Nanobody variants against a CYTH domain-containing protein

A helix-borne tyrosine stands out at this site on the CYTH domain-containing protein from Ktedonobacterales. It shares the surface with several leucines, a loop carrying an aspartate, and a second helix that mixes charged and nonpolar side chains. All structures and outcomes described here were computed, and remain unverified by experiment.

Target sequence: MIEAELKCRLTPDVRSKLNDYLGTMQWRGDVHNLDIYYDTASWELLRRAVFVRIRNQARLEFKFNEQAEQHHVHCTERTFPLTASGAAIEQINGLFASFLPAWHAASDVTTAITGNYLIELARIDNRREVYTDGLLEVSIDVVEGLGNFLEMEICCSETQEIEKALATLQRLAHDLRAEHIQVGYVELWLREHNLAAYQAGRYHL

Starting nanobody sequence: QLQLVESGGGLVQAGGSMRLSCAASRNIERDFVGWHRQAPGKQRELVAKILYETTLYADSVKGRFTISRDNTKNTVYLQMNSLKVEDTAVYYCAASTIFSADTYWGQGTQVTVSS

Predicted structure:
């Protein structure tokens, strides 16, 4: 399954327009994600558009673009348990070494982070409510220190459906008069709290 | 404030085809428009839904049914192919907007598939 998605700011005006519709949707649940992002002091991962986080003190996650050729805009996500060992820790060390030439392999995630001098880059504390009507999924995000956001998504079975799904989402955002946000929460956080890091980063430009 | 009128139902042999129409009393370009059905003794279920050019189908009809829209006629269609006896139901058209809790329903049209 492939997802077309669009993120917007959730202002009082947008919330007012959306409230009645949300009342007709099926509530799917609430999610709390505390994401701590890590990098070197010189932002080596950020400069390569690589994002490494620990989610909810349970998972280590990598997000990066692995394509060697142009025109393939595809972000890869790799997820490991924070308690990874054996083959999983070997894969983690291999991923880090592919992005950080001076990487020293470690026997567990905690040692890998501290022993290679990775430090906290950003902290994203997001409380999300999820709703669906079968066609559209709507997420209402309250992100500590950043504000409120709306995410709308449509699941696609085929890649060729994505363009139409994105056009539909753009029409909905326009009808809501919602401001489209083209970057992720970590980029928004950096813009507010570490402008130098924000300007150094490469966000799929 | 919105009226929906279904047409095109009737009796059809299994394996046959039929097209349902849902005519709206106003422009419905910005509406979520869907087809639902209710078989005897069963709950009403979503069959297909359309918003702009994006469509959704129930698994039981995927590949056999096609929803489409003609905004110049304020009409949404359900093309039903390879009909099965299990497709026998009253078919309802429904419309709503992202701005409102209100859902407007047609009165339904009977589709009966005989073996």
């Amino acid at each position: 399954m492939i997802e077309a998605e669009l993120k917007c700011r959730l202002t009082p005006d947008v919330r007012s327009k959306l409230n009645d519709y949300l009342g007709t949707m099926q509530w799917r649940g609430d999610v709390h994600n505390l994401d701590i992002y890590y990098d070197t002091a010189s932002w080596e991962l950020l400069r390569r558009a690589v994002f490494v986080r620990i989610r909810n003190q349970a998972r280590l996650e990598f997000k990066f673009n692995e394509q060697a050729e142009q025109h393939h805009v595809h972000c890869t996500e790799r997820t490991f348990p924070l308690t990874a060992s054996g083959a999983a820790i070997e894969q983690i060390n291999g991923l880090f070494a592919s992005f950080l030439p001076a990487w020293h392999a470690a026997s567990d995630v905690t040692t890998a982070i501290t022993g290679n001098y990775l430090i906290e880059l950003a902290r994203i504390d997001n409380r999300r409510e999820v709703y669906t009507d079968g066609l559209l999924e709507v997420s209402i995000d309250v992100v500590e220190g950043l504000g409120n956001f709306l995410e709308m998504e449509i699941c696609c079975s085929e890649t060729q459906e994505i363009e139409k799904a994105l056009a539909t989402l753009q029409r909905l955002a326009h009808d809501l008069r919602a401001e489209h946000i083209q970057v992720g929460y970590v980029e928004l956080w950096l813009r507010e709290h570490n402008l130098a890091a924000y300007q150094a980063g490469r966000y799929h430009l | 404030q919105l009226q929906l009128v279904e047409s095109g139902g009737g009796l059809v042999q299994a394996g046959g085809s039929m097209r349902l129409s849902c005519a709206a009393s106003r422009n419905i370009e910005r509406d979520f428009v869907g087809w639902h059905r209710q078989a005897p003794g069963k709950q009403r279920e979503l069959v297909a839904k359309i918003l702009y050019e994006t469509t959704l189908y129930a698994d039981s009809v995927k590949g056999r049914f096609t929803i489409s829209r003609d905004n110049t006629k304020n009409t949404v269609y359900l093309q039903m192919n390879s009909l099965k006896v299990e497709d026998t139901a009253v078919y309802y058209c429904a419309a709503s907007t992202i701005f409102s809790a209100d859902t407007y329903w047609g009165q339904g049209t009977q589709v009966t598939v005989s073996s």

Numbering is sequential along each chain and follows no antibody scheme. At the start, the binder's Phe32 in CDR1 and Ile98 in CDR3 lay against that tyrosine, target Tyr21. CDR2 covered target Leu135, Thr168 and Leu172, while binder Glu29, Arg30 and Lys49 formed salt bridges with target Arg171, Asp175 and Asp133, respectively. Each step was made on the running best, initially this starting design.

The first step was L51R in CDR2, and one would expect this variant to bind far more weakly than the running best. Leu51 had rested on target Thr168 and Leu172, and with arginine there the binder could not be placed reliably. Presumably this largely nonpolar patch could not accommodate a long, charged side chain. Leu51 stayed.

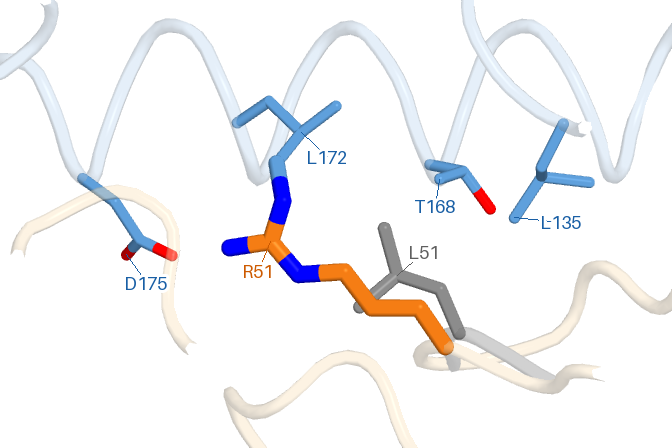
L51R is shown near target Leu135, Thr168, Leu172 and Asp175, with the old side chain gray, the new one orange and target residues blue. Dashes in these pictures mark polar contacts in a single prediction; the text follows the consensus of the predictions, so the two can differ.

With F32L and K49V together, the binder was expected to bind less tightly. The pair removed the ring lying against target Tyr21 and the charge paired with target Asp133, and no dependable arrangement of the complex emerged. Either loss could have been responsible, and neither mutation was kept.

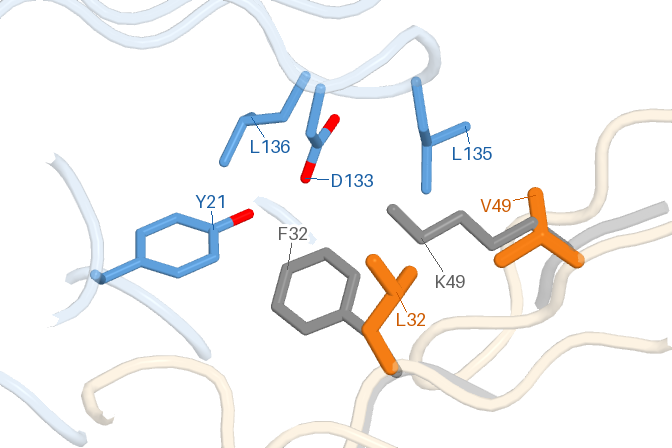
F32L and K49V are shown with target Tyr21, Asp133, Leu135 and Leu136.

Under A101H in CDR3, interaction with the target was predicted to be disfavoured. The methyl group of Ala101 had sat against target Asp20, whereas the histidine variant had no well-defined binding position. There may have been too little room for a ring so close to the helix.

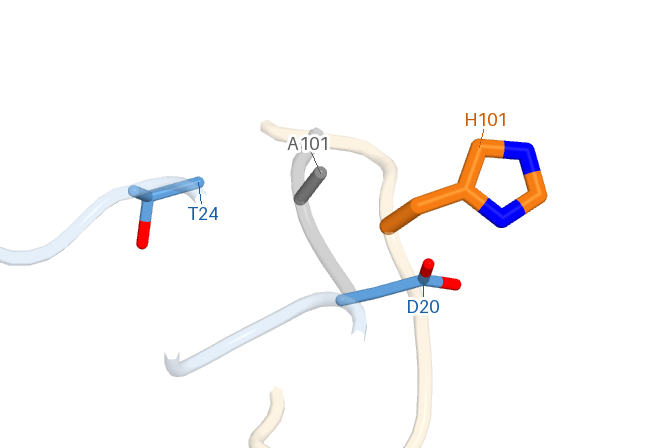
A101H is shown beside target Asp20 and Thr24.

With A101G, the modelled binder appeared to hold the target about as tightly as before. Glycine only grazed target Asp20, Tyr21 and Thr24, but binder Phe32 gained contact with target Leu136, and binder Lys49 hydrogen-bonded to the backbone of target Asp133. The methyl group seemed dispensable, though without a clear gain the running best kept it.

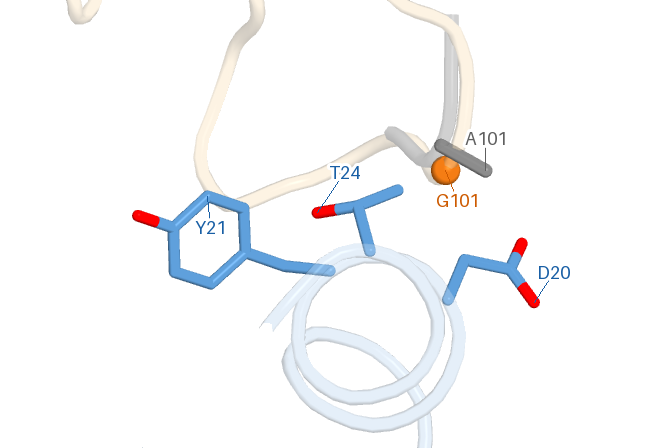
A101G is shown with target Asp20, Tyr21 and Thr24.

Given A101Y, the model expected greatly diminished binding. In place of alanine's compact contact with target Asp20, there was no trustworthy fit to inspect. With glycine tolerated, histidine worse and tyrosine much worse, the simplest reading was a size limit at this position.

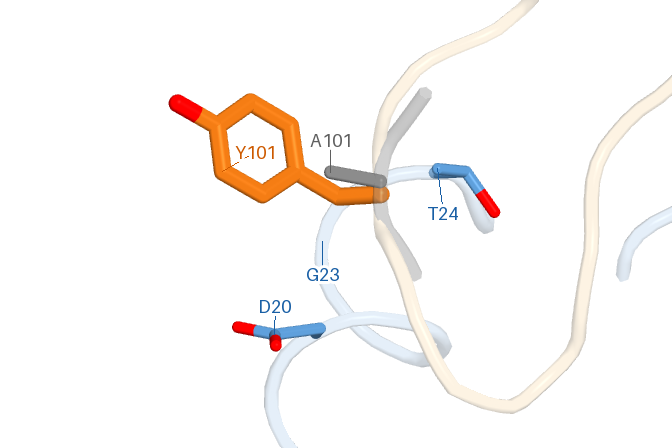
A101Y is shown near target Asp20, Gly23 and Thr24.

One would expect the next variant, L56Q in CDR2, to bind much more weakly than the running best. Leu56 had covered Gly134 and Leu135 of the target's loop, and with glutamine the binder's placement became uncertain. A polar amide is costly to take out of water, and this surface probably offered little in return.

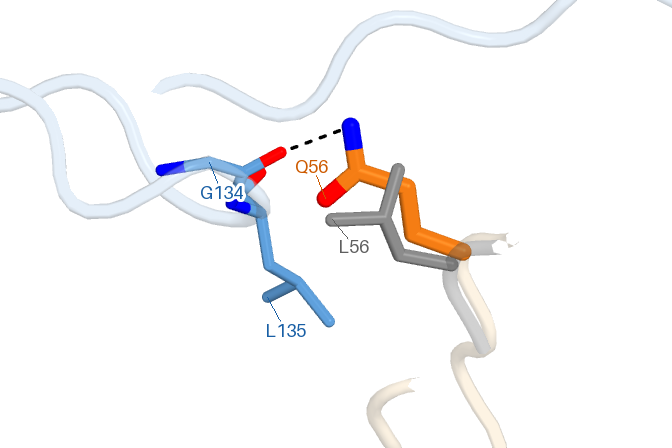
L56Q is shown against target Gly134 and Leu135.

With T54A, also in CDR2, the binder was expected to bind more tightly, and this became the running best. Thr54 had touched target Leu135, Ile154 and Thr168 and hydrogen-bonded to the last of these. Alanine kept just the packing against Thr168, while neighbouring binder Glu53 came to rest on target Lys164. The lost contacts make the gain hard to explain, although a smaller, unbranched residue may have let the loop settle more comfortably.

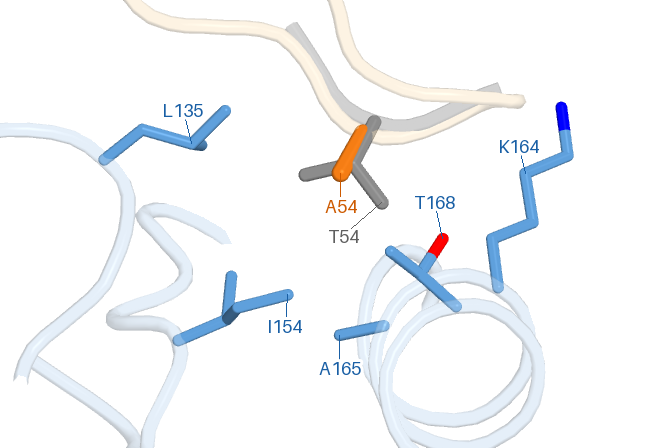
T54A is shown among target Leu135, Ile154, Lys164, Ala165 and Thr168.

Under K49N and F99D together, the interaction was predicted to be strongly disfavoured, and both were dropped. Binder Lys49 had paired with target Asp133, and binder Phe99 had lain against target Lys17, Asp175 and Leu176. The variant gave no convincing complex. Losing the salt bridge could have hurt, as could replacing an aromatic ring with a negative charge near Asp175, but this step did not separate them.

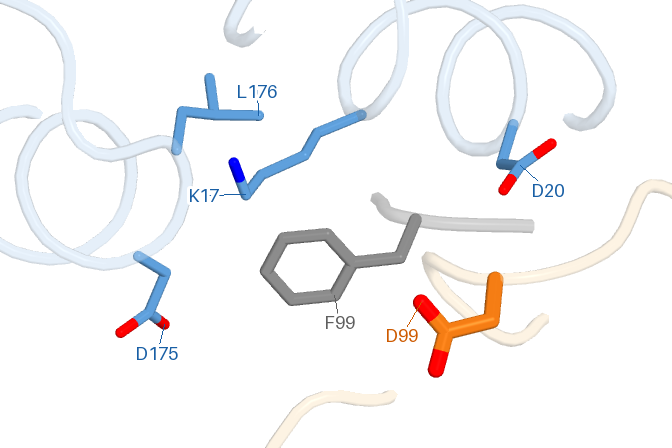
F99D is shown with target Lys17, Asp20, Asp175 and Leu176.

With F99L alone, the binder appeared in the model to bind less tightly. Leucine still reached target Lys17 but lost the ring's contacts with target Asp175 and Leu176. Being hydrophobic was apparently insufficient without the reach to span both helices, and Phe99 stayed.

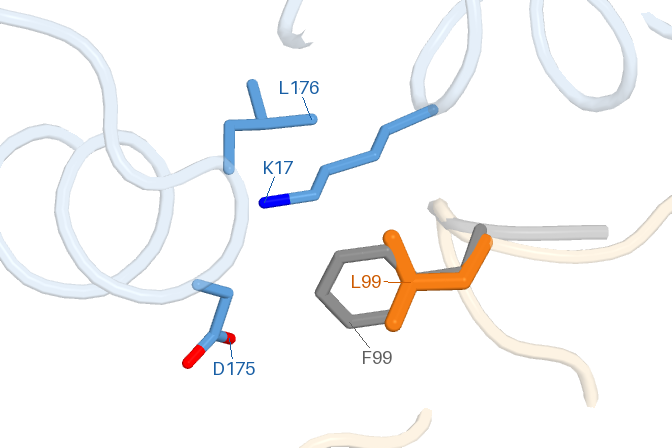
F99L is shown with target Lys17, Asp175 and Leu176.

Given F32T and A101G together, the model expected improved binding, and both joined T54A in the running best. Phe32 had leaned on target Tyr21 and Leu135, whereas threonine only brushed target Asp133. Gly101 exchanged alanine's packing against target Asp20 for glancing contact with Asp20, Gly23 and Thr24. Binder Lys49 traded its salt bridge to target Asp133 for a hydrogen bond to that residue's backbone, and binder Ile98 lost target Leu18. Since A101G alone had been neutral, F32T was the likelier contributor, but that comparison came from an earlier background, and the contacts did not explain the gain.

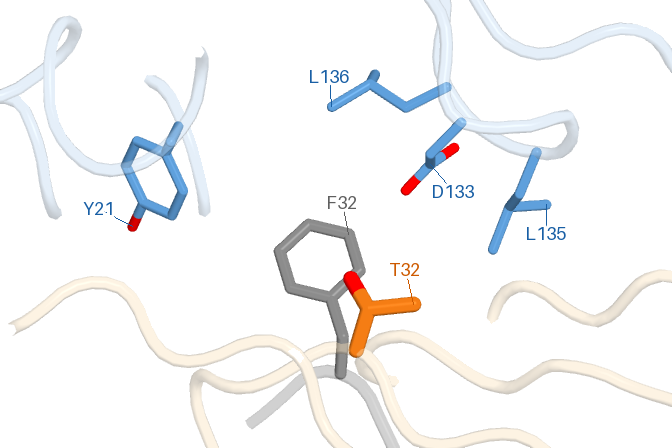
F32T is shown near target Tyr21, Asp133, Leu135 and Leu136.

One would expect the variant combining R30S and G101Y to bind far more weakly than the running best. Arg30 had formed a salt bridge with target Asp175, Gly101 had skimmed the helix around target Gly23, and without them the model settled on no clear pose. Tyrosine at 101 had already fared badly alone, so crowding was a plausible cause, though serine's share remained unknown.

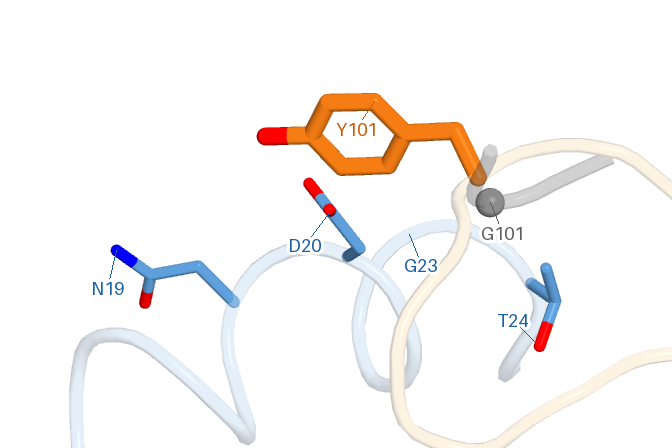
G101Y is shown beside target Asn19, Asp20, Gly23 and Thr24.

With Y52H and I98P, the binder was expected to bind much less tightly. His52 kept tyrosine's contacts with target Thr168 and Arg171, but lost Leu172 and the hydrogen bond to Asp175. Pro98, like isoleucine, touched target Tyr21. Binder Ala54 lost a backbone hydrogen bond to target Thr168, although binder Phe99 gained target Leu172 and Leu176. Poorer nonpolar coverage at 52 or proline's constraint on the CDR3 backbone could each have contributed. Neither was kept.

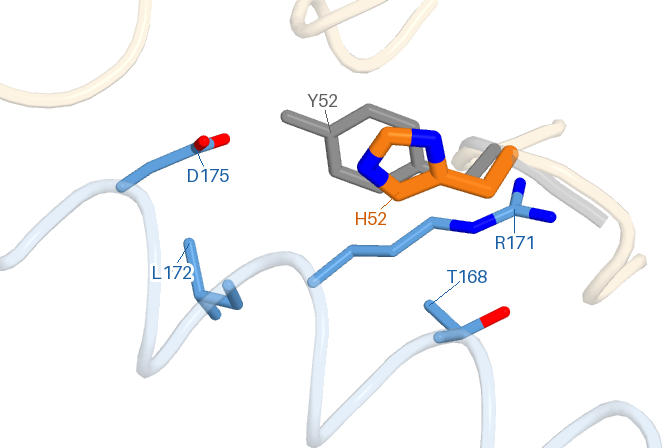
Y52H is shown with target Thr168, Arg171, Leu172 and Asp175.

Under S96T in CDR3, the interaction was predicted to be favoured, and the mutation entered the running best. Serine had rested on target Thr24, and threonine reached target Tyr21 as well. Binder Lys49 also regained its salt bridge with target Asp133, and binder Phe99 picked up target Leu176. The added methyl group probably filled a small space beside the tyrosine while preserving the hydroxyl.

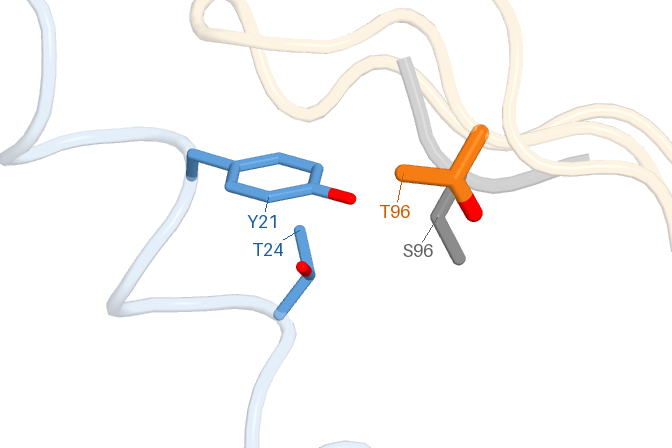
S96T is shown beside target Tyr21 and Thr24.

With Y52I, the modelled binder appeared to bind about as tightly, so the running best was unchanged. Isoleucine gave up the hydrogen bond to target Asp175 but still covered target Thr168, Arg171 and Leu172. This suggested that packing mattered more here than the hydroxyl, consistent with the earlier histidine having lost Leu172.

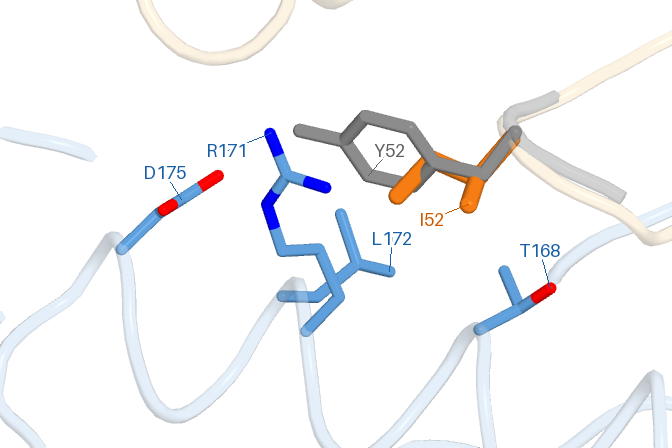
Y52I is shown against target Thr168, Arg171, Leu172 and Asp175.

Given T97Y in CDR3, the model expected essentially unaltered binding. Thr97 had only grazed target Tyr21, and tyrosine made no lasting contact, although binder Phe99 gained one with target Lys17. The side chain probably pointed away from the interface, where bulk cost little. Threonine stayed.

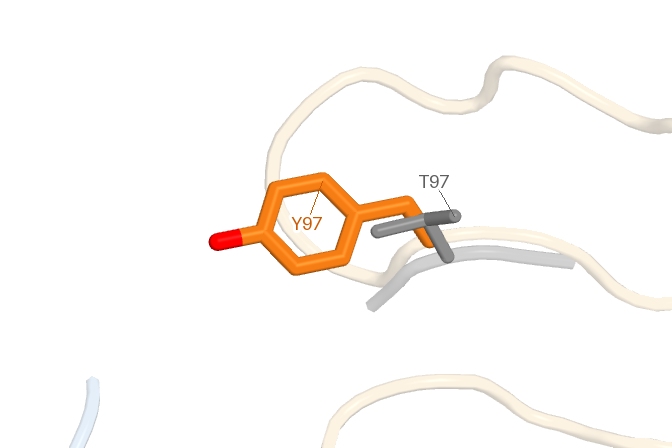
T97Y is shown with no target residue close enough to be drawn.

One would expect the T55V variant to bind about as tightly as the running best. Both side chains made only slight contact from CDR2 to target Leu135. Valine has nearly the shape of threonine, and exchanging a hydroxyl for a methyl seemed to matter little at so marginal a contact. It was not carried forward.

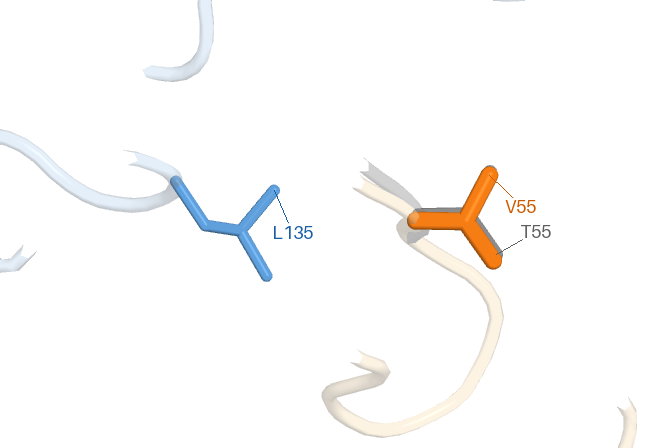
T55V is shown near target Leu135.

With R30Y in CDR1, the binder was expected to bind about equally well. The salt bridge to target Asp175 gave way to light contact with Arg171 and Asp175, and binder Ala54 lost its packing against target Leu135. The bridge apparently contributed little, as is common for ion pairs exposed to water. The running best kept Arg30.

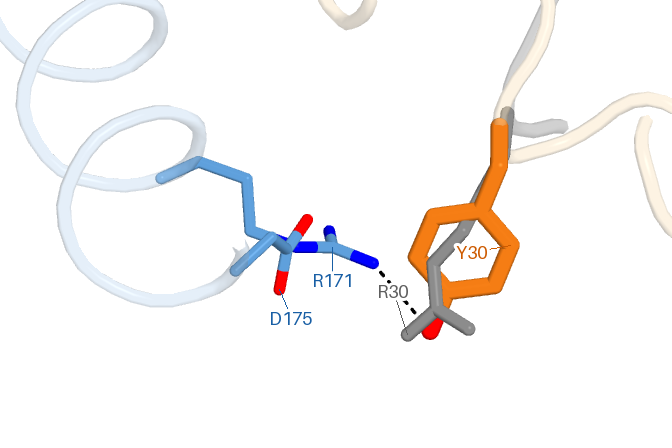
R30Y is shown with target Arg171 and Asp175.

Under L56V, the interaction was predicted to be largely unaffected, and leucine was retained. Valine lost target Gly134 but held Leu135, while binder Leu51 gained contact with that same leucine and binder Phe99 with target Tyr21. Set beside the glutamine result, this suggested that nonpolar character mattered more than length at 56.

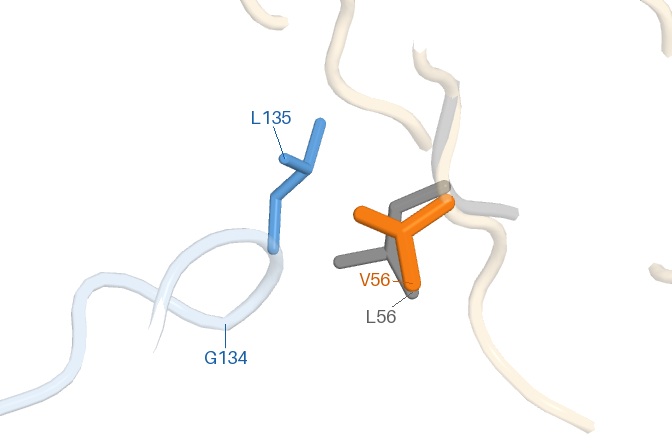
L56V is shown against target Gly134 and Leu135.

The best design overall carried F32T, T54A, S96T and A101G. Its predicted binding was far better than that of the start, with moderate confidence in the modelled interface.

Final nanobody sequence: QLQLVESGGGLVQAGGSMRLSCAASRNIERDTVGWHRQAPGKQRELVAKILYEATLYADSVKGRFTISRDNTKNTVYLQMNSLKVEDTAVYYCAATTIFSGDTYWGQGTQVTVSS

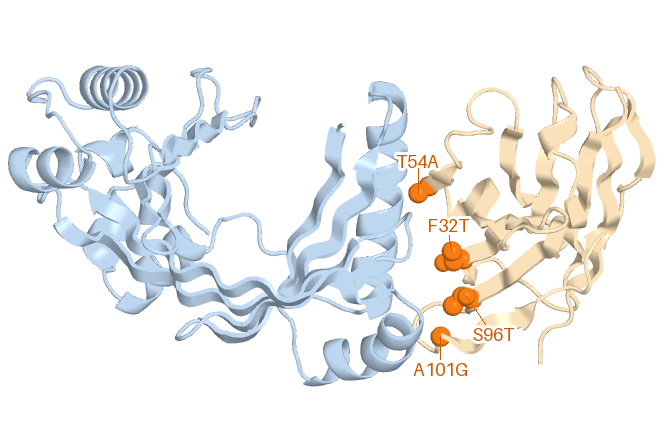
The whole final complex is shown with the target pale blue, the binder pale orange and the side chains that differ from the start as orange spheres.

Taken together, the predictions favoured a binder that covers the target's nonpolar surface with CDR2 and CDR3. In CDR2, that meant leucine at 51 against target Thr168 and Leu172, tyrosine or isoleucine at 52 along the same helix, a small alanine at 54, and leucine or valine at 56 over target Leu135. In CDR3, it meant phenylalanine at 99 reaching target Asp175 and Leu176, with Thr96 and Ile98 against target Tyr21. Binder Thr32 hydrogen-bonded to that tyrosine in the final model, and binder Lys49 paired with target Asp133, although positions 32, 49 and 98 were never changed alone.

Binder positions 30, 55 and 97 accepted the single substitutions tried without predicted benefit. The predictions argued against arginine at 51, a polar amide at 56, a smaller side chain at 99, and a bulky ring at 101, where they favoured keeping to glycine or alanine.